Biochemist: What is the target, and where is the site?

Structural biologist: It is a bacterial GIY-YIG domain-containing protein. The site spans a strand, the helix after it and loops near the N-terminus. Nothing here is measured: structures and binding effects alike come from a model.

Biochemist: The target's sequence is: MSYKLNFDKPLEFKPQYFKGLSGVVGIYFIFMKKKKVTYPFRDSKLIYIGMSEKKTNSIASRLSDHYNGKSSNLGLQNYQKITDLMFTYLNFSIIQSIWKYRIEDFESYLLLDFVREFGVYPICNNKTGFPELGEGYEGIVTVDWNYFN

The starting 92-residue minibinder is: DDDDDFFFDDDDDDDDEIYIKLEQAVQKILSESHDEEEKKIALLLYQWLRDLRENSKDAEDFLIRLEINFGQFSINPALDDIFKEIIKAAQN

Folding the sequences together gives this model.
Amino acid sequence: MSYKLNFDKPLEFKPQYFKGLSGVVGIYFIFMKKKKVTYPFRDSKLIYIGMSEKKTNSIASRLSDHYNGKSSNLGLQNYQKITDLMFTYLNFSIIQSIWKYRIEDFESYLLLDFVREFGVYPICNNKTGFPELGEGYEGIVTVDWNYFN
Amino acid sequence: DDDDDFFFDDDDDDDDEIYIKLEQAVQKILSESHDEEEKKIALLLYQWLRDLRENSKDAEDFLIRLEINFGQFSINPALDDIFKEIIKAAQN
């Protein structure tokens, strides 16, 4: 049986919205508020899929580092300069109710599904090639990529 | 059942009453349930609530963090049902 991932209402990519995610482990999605990237198969506002696997380097910490230009992600820094960004997230403590594998496997699954749908990795992930995915992950989760239209 | 209609009406920011009521509601399910799946879900919620409170500065911060995560439970209908049950119990 496939579980459908639904995303919460988008949040502005600003520090006041990062605070509530301190100590939260999971996957976060950074996207443009009004603009889209033309990917090979389909357009999307989504520009970055990130992961936090440690409470001490939580989603809040990761988002704050990107926002303040303290990450090594030049693409995100430059997009932030030219357009308003939004974010959403998936709390892995909750995702674990339906995903029995590691968070790294979940990130790889999401990246693989994005590549299958759009033709390449999100533009700010700075990755090439096919994501590696172990056996047995297929069909567990259906992702609603339309959220980022 | 709409997450837009959910509000805590507790104006006292330093009161852990809501967390305590949520924890008690989950513990009651754990002690009384005869359904193994329901018990697994209750244990997950217990651990999640405890972690959420431990990462919060105070009761007000806990409530803000709790509300931010309401939509996250929709991925698992059984979890969502039990979560809504414990939220309703805590609003008394």

The first candidate is R65E+G71A, in the binder's third helix. What do those residues touch?

Structural biologist: The start has no reliable pose, so no contacts can be assigned. The predicted effect is negative. The candidate also fails to settle, leaving the loss unexplained, and the start remains our reference.

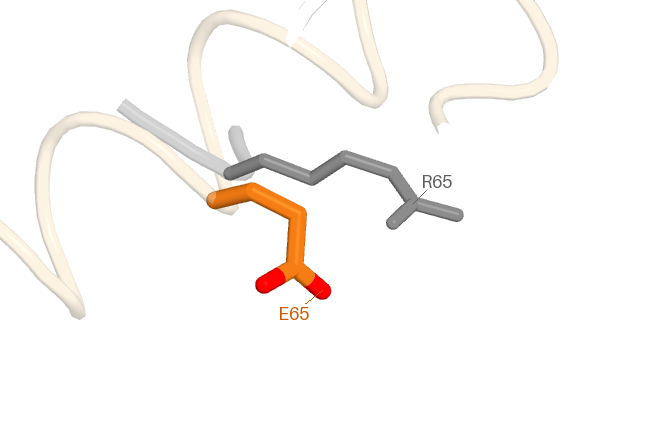
R65E, with the old binder laid onto the new pose and no target residue near enough to draw; close-ups show old side chains gray, new ones orange and target residues blue. Throughout, dashed lines are the polar contacts of just the one model drawn; the discussion ignores those that don't recur across predictions.

Biochemist: What about D4F, in the binder's opening loop?

Structural biologist: D4 likewise has no known partner. Predicted affinity is essentially unchanged. F4 finds no lasting contact, so the ring apparently adds nothing, and the reference stays.

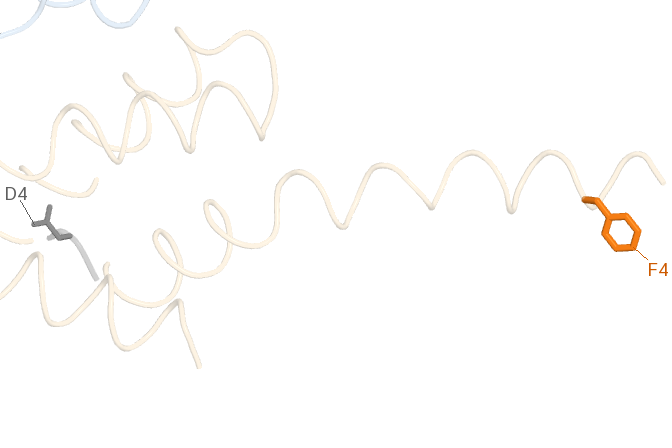
D4F, with the old binder laid onto the new pose and no target residue within drawing range.

Biochemist: And W48M+R65E+Q72R, across the second and third helices?

Structural biologist: Again, the original residues have no assignable contacts. This candidate is inferior by the score and is dropped. Its placement stays uncertain, and the three effects cannot be separated.

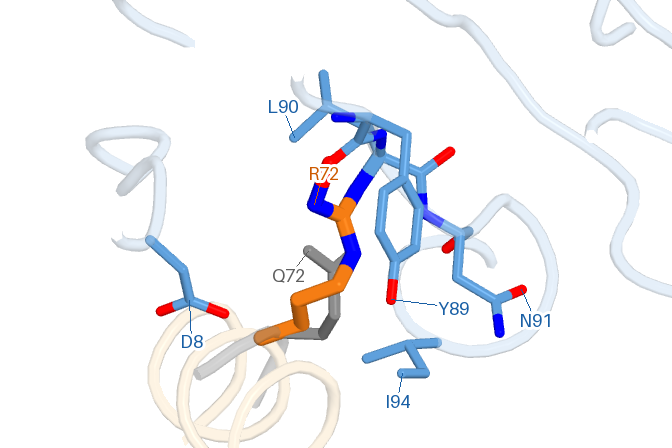
Q72R, with target D8, Y89, L90, N91 and I94.

Biochemist: What does I68M do in the third helix?

Structural biologist: I68 has no defined partner in the start. The mutation is predicted to strengthen binding greatly and becomes the reference. A pose emerges, with M68 against target G20 and L21 and its backbone hydrogen-bonded to target Y89. Flexible, unbranched methionine probably fits where isoleucine cannot.

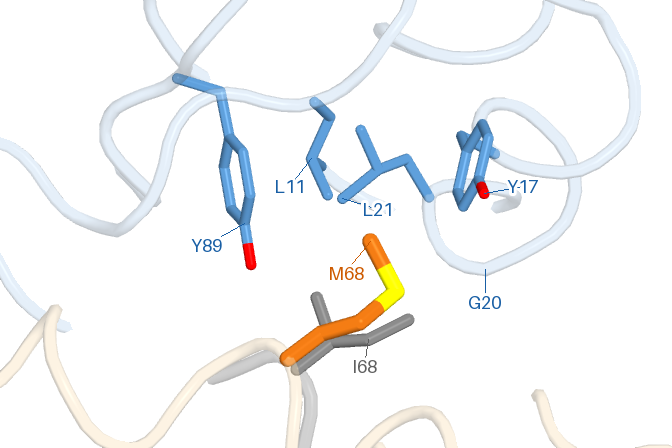
I68M, with target L11, Y17, G20, L21 and Y89.

Biochemist: Next is M68D+F70Y+I75T, all in that helix.

Structural biologist: M68 makes the contacts just described, F70 has no steady partner, and I75 rests on target L5, I95 and I98. Predicted affinity decreases sharply, so we keep the reference. The pose becomes unreliable, plausibly because two nonpolar contact residues turn charged or polar, though no single mutation can be blamed.

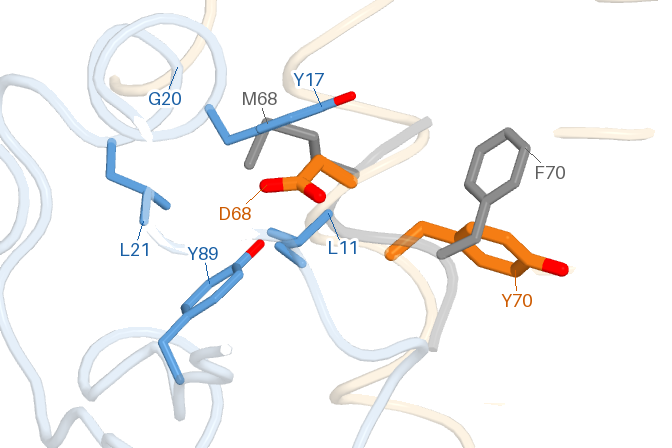
M68D and F70Y, laid onto the earlier design's pose, with target L11, Y17, G20, L21 and Y89.

Biochemist: How about I41L+N69H+I75V?

Structural biologist: I41, in the second helix, has no persistent contact. N69 hydrogen-bonds to target Y89, and I75 sits on its nonpolar patch. The predicted effect is strongly positive, and all three carry forward. H69 both hydrogen-bonds to and packs against target Y89 and N91, L41 grazes target S97, and V75 keeps isoleucine's partners. Histidine's polar ring may explain the gain, but it is never tested alone.

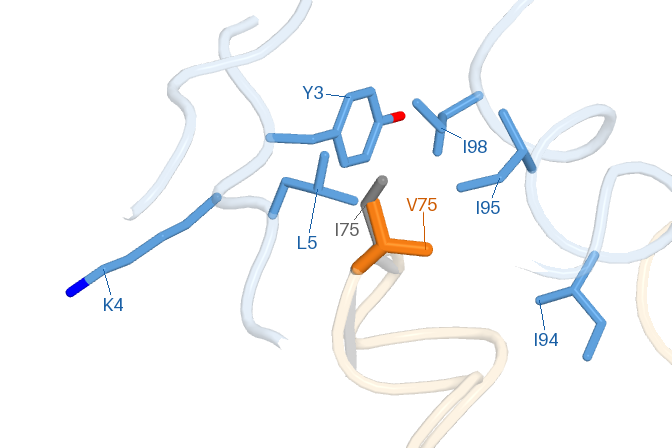
I75V, with target Y3, K4, L5, I94, I95 and I98.

Biochemist: What happens with R65E alone on this reference?

Structural biologist: R65 lies against target G20 and hydrogen-bonds to the backbone of target K19 and S22, and to the S22 side chain. The candidate is far inferior by the score and is discarded. E65 retains only the G20 contact. A carboxylate cannot donate hydrogen bonds and may be repelled by the loop's carbonyl oxygens.

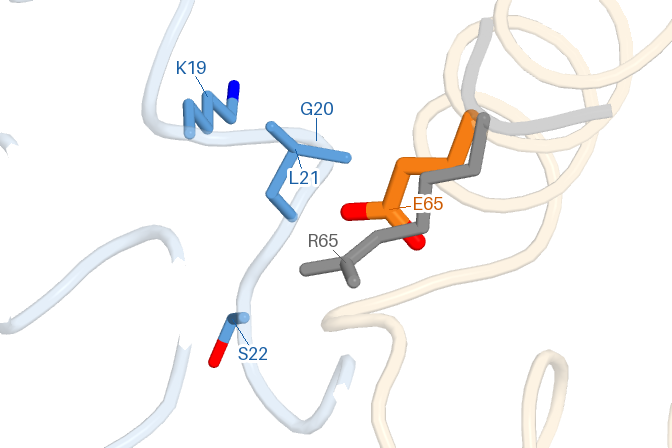
R65E, with target K19, G20, L21 and S22.

Biochemist: And L44R, in the second helix?

Structural biologist: L44 leans on target S97. The mutation is predicted to weaken binding greatly, so leucine stays. The binder adopts a different pose, where R44 touches the target from T38 to R42, hydrogen-bonds to its backbone and forms a salt bridge with its D43. A long, charged side chain probably suits the original site poorly, and new contacts elsewhere need not mean improvement.

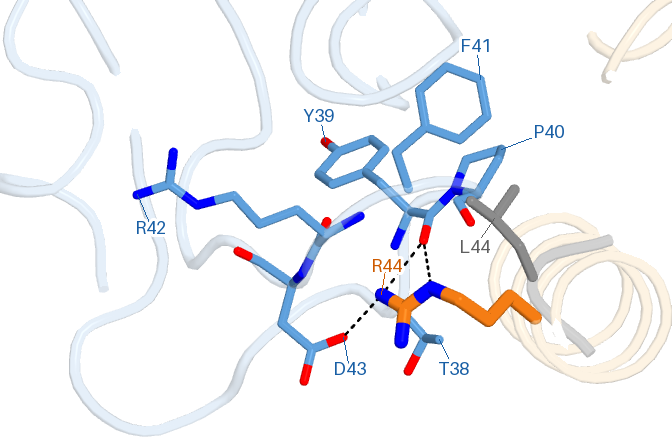
L44R, with the old binder laid onto the new pose and target T38, Y39, P40, F41, R42 and D43.

Biochemist: What about F73W, in the third helix?

Structural biologist: F73 presses against target I94. Predicted affinity decreases steeply, and the reference stands. W73 still touches I94, so the contacts don't explain it; the larger ring may simply be hard to accommodate.

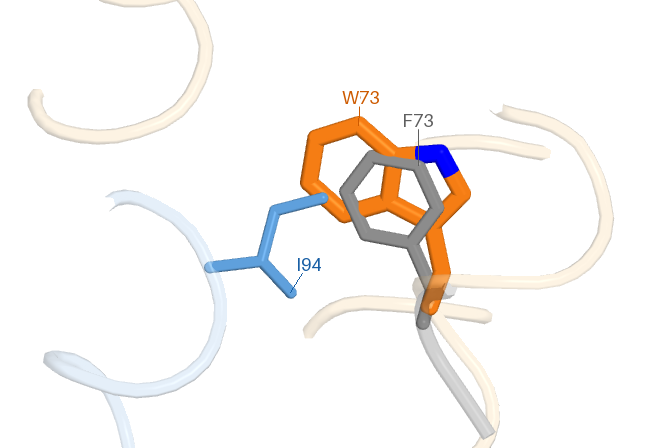
F73W, with target I94.

Biochemist: Then D2E+N55K+R65I?

Structural biologist: D2, in the opening loop, has no stable partner. N55, in the second helix, brushes target S22 and G23, while R65 bonds to that same loop. The predicted effect is strongly negative, and none is kept. E2 stays unengaged, the binder's K55 hydrogen-bonds to the backbone of target S22, and I65 keeps only target G20. Branched isoleucine might fit badly, but the lysine could also be responsible.

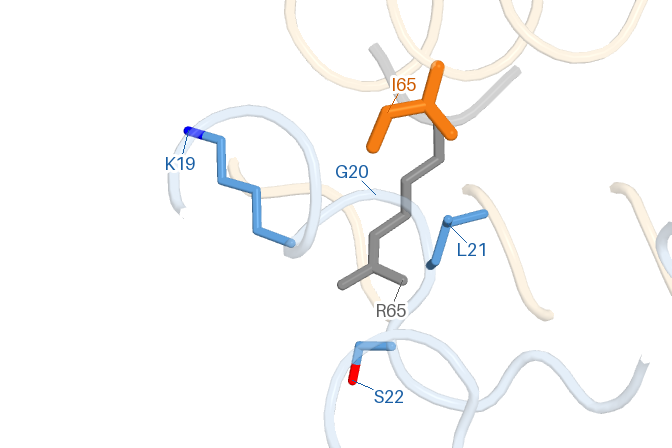
R65I, with target K19, G20, L21 and S22.

Biochemist: What does R65A do?

Structural biologist: It removes the arginine that bonds to target K19 and S22. Predicted affinity is about the same, so the reference is unchanged. A65 touches target G20, and the binder's V75 loses target I95. Meanwhile the binder's N55 settles against target S22 and G23 and hydrogen-bonds to the S22 backbone, perhaps compensating. Losing arginine's bonds therefore seems insufficient to explain the glutamate or isoleucine candidates.

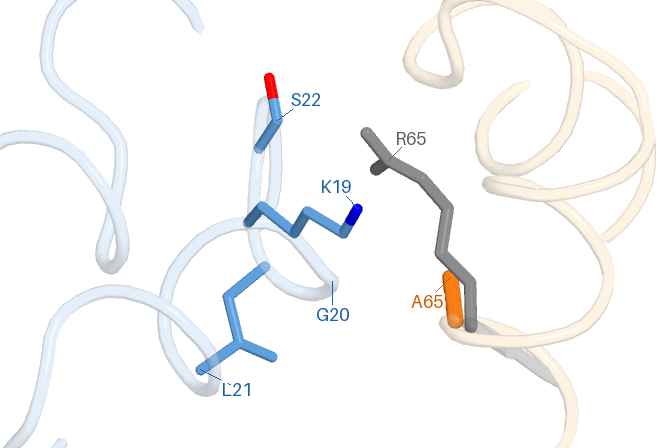
R65A, with target K19, G20, L21 and S22.

Biochemist: How does K40R+W48F fare, in the second helix?

Structural biologist: K40 has no consistent contact, and W48 lies on target I94. The pair is superior by the score and forms the new reference. R40 hydrogen-bonds to the backbone of target S97, and F48 keeps I94. Binder L41, L44 and H69 gain packing on target S97, Q96 and I94 respectively, while binder M68, Q72 and V75 lose it on target G20, Y89 and I95. Arginine's reach or the smaller ring may seat the binder better against the target helix.

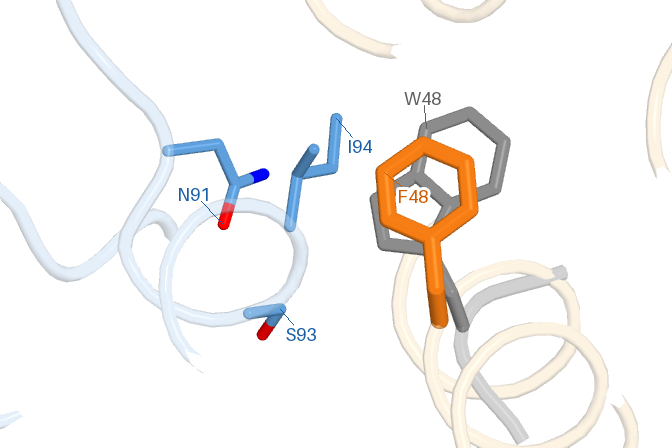
W48F, with target N91, S93 and I94.

Biochemist: And N55G+K57E+F73L?

Structural biologist: N55 skims target S22 and G23, loop residue K57 has no steady partner, and F73 meets target I94. Together they are predicted to weaken binding and are set aside. G55 just reaches S22, E57 stays unengaged, and L73 keeps I94. The binder's R65 loses its bonds to S22, although its R40 and L79 gain contacts with target Q96 and S97. A looser hold on the loop or the missing ring could account for the decline.

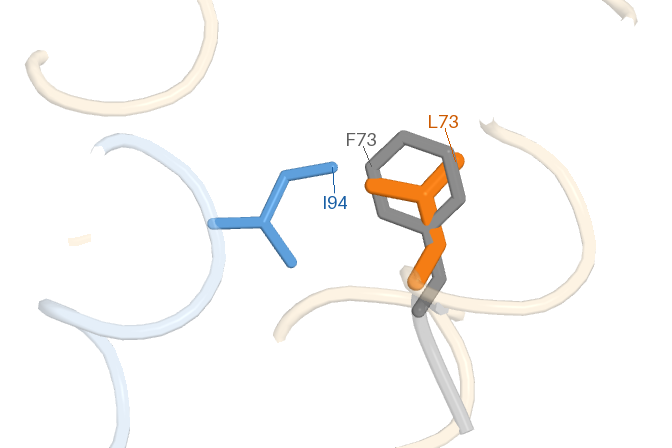
F73L, with target I94.

Biochemist: What about R65A on the current reference?

Structural biologist: Here R65 bonds to target K19, G20 and S22. The predicted effect is neutral, and arginine is retained. A65 touches G20, and the binder's N55 again engages S22 and G23, possibly offsetting the loss. Binder H69 also loses target I94, and binder G71 and S74 lose hydrogen bonds to target D8 and N6.

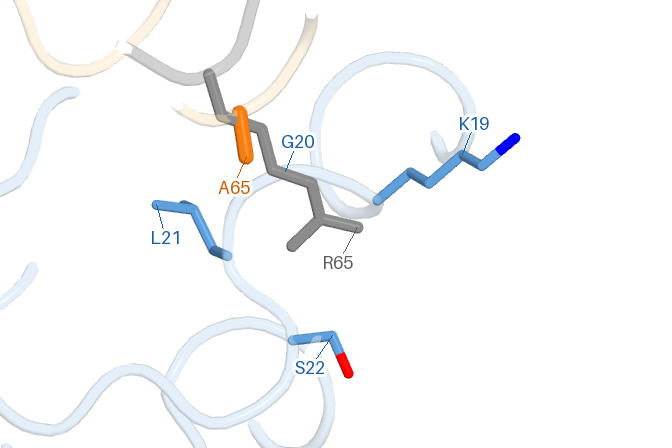
R65A, with target K19, G20, L21 and S22.

Biochemist: What does L79E do, in the fourth helix?

Structural biologist: L79 makes only glancing contact with target I94 and S97. Predicted affinity decreases greatly, and the mutation is rejected. No dependable pose remains. The charge may be unwelcome beside this largely nonpolar surface, or leucine may support the binder's own fold.

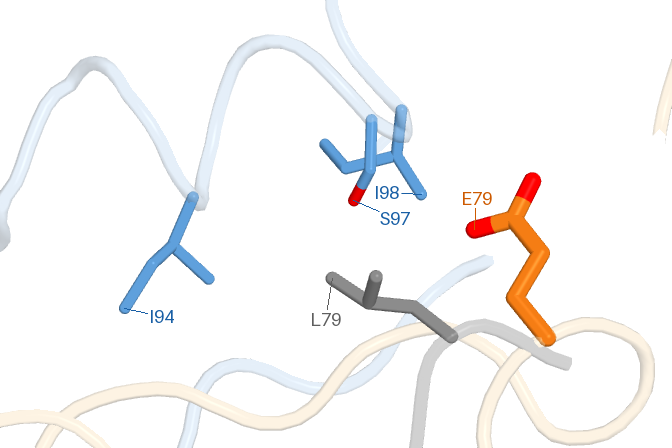
L79E, laid onto the earlier design's pose, with target I94, S97 and I98.

Biochemist: Which design is best overall?

Structural biologist: The one carrying K40R+I41L+W48F+I68M+N69H+I75V, which is far superior to the start by the score and has a confidently predicted interface.

Its sequence is: DDDDDFFFDDDDDDDDEIYIKLEQAVQKILSESHDEEEKRLALLLYQFLRDLRENSKDAEDFLIRLEMHFGQFSVNPALDDIFKEIIKAAQN

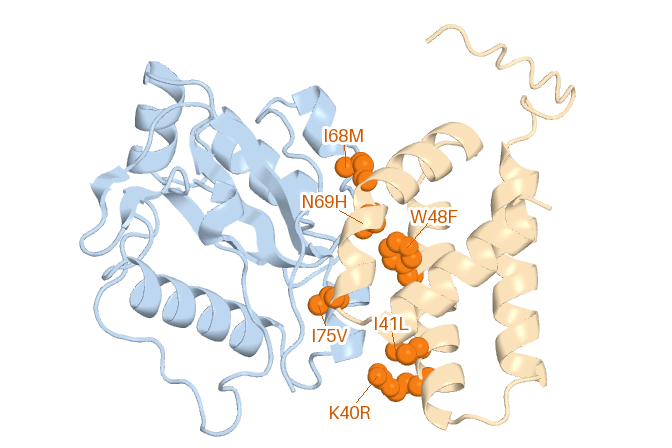
The final complex, with the target pale blue, the binder pale orange and side chains differing from the start as orange spheres.

Biochemist: So what does this target want from a binder?

Structural biologist: The predictions favor nonpolar packing bordered by hydrogen bonds. Flexible methionine at binder position 68, the only mutation that helps alone, meets target L21. Phenylalanines at 48 and 73 cover target I94, leucines at 41 and 44 meet target S97, and valine at 75 meets target L5.

Among the binder's polar residues, H69 and Q72 bond to the target's Y89 to N91 strand, and R40 and N76 to the backbone of its S97. Binder G71 and Q72 bond to target D8, binder S74 to target N6, and binder D51 pairs with target K55, though these individual contributions are untested. Position 65 accepts arginine or alanine.

The predictions argue against glutamate at 65 or 79, arginine at 44 and tryptophan at 73. Less certainly, since those mutations come in combination, they disfavor charged or polar side chains at 68 and 75.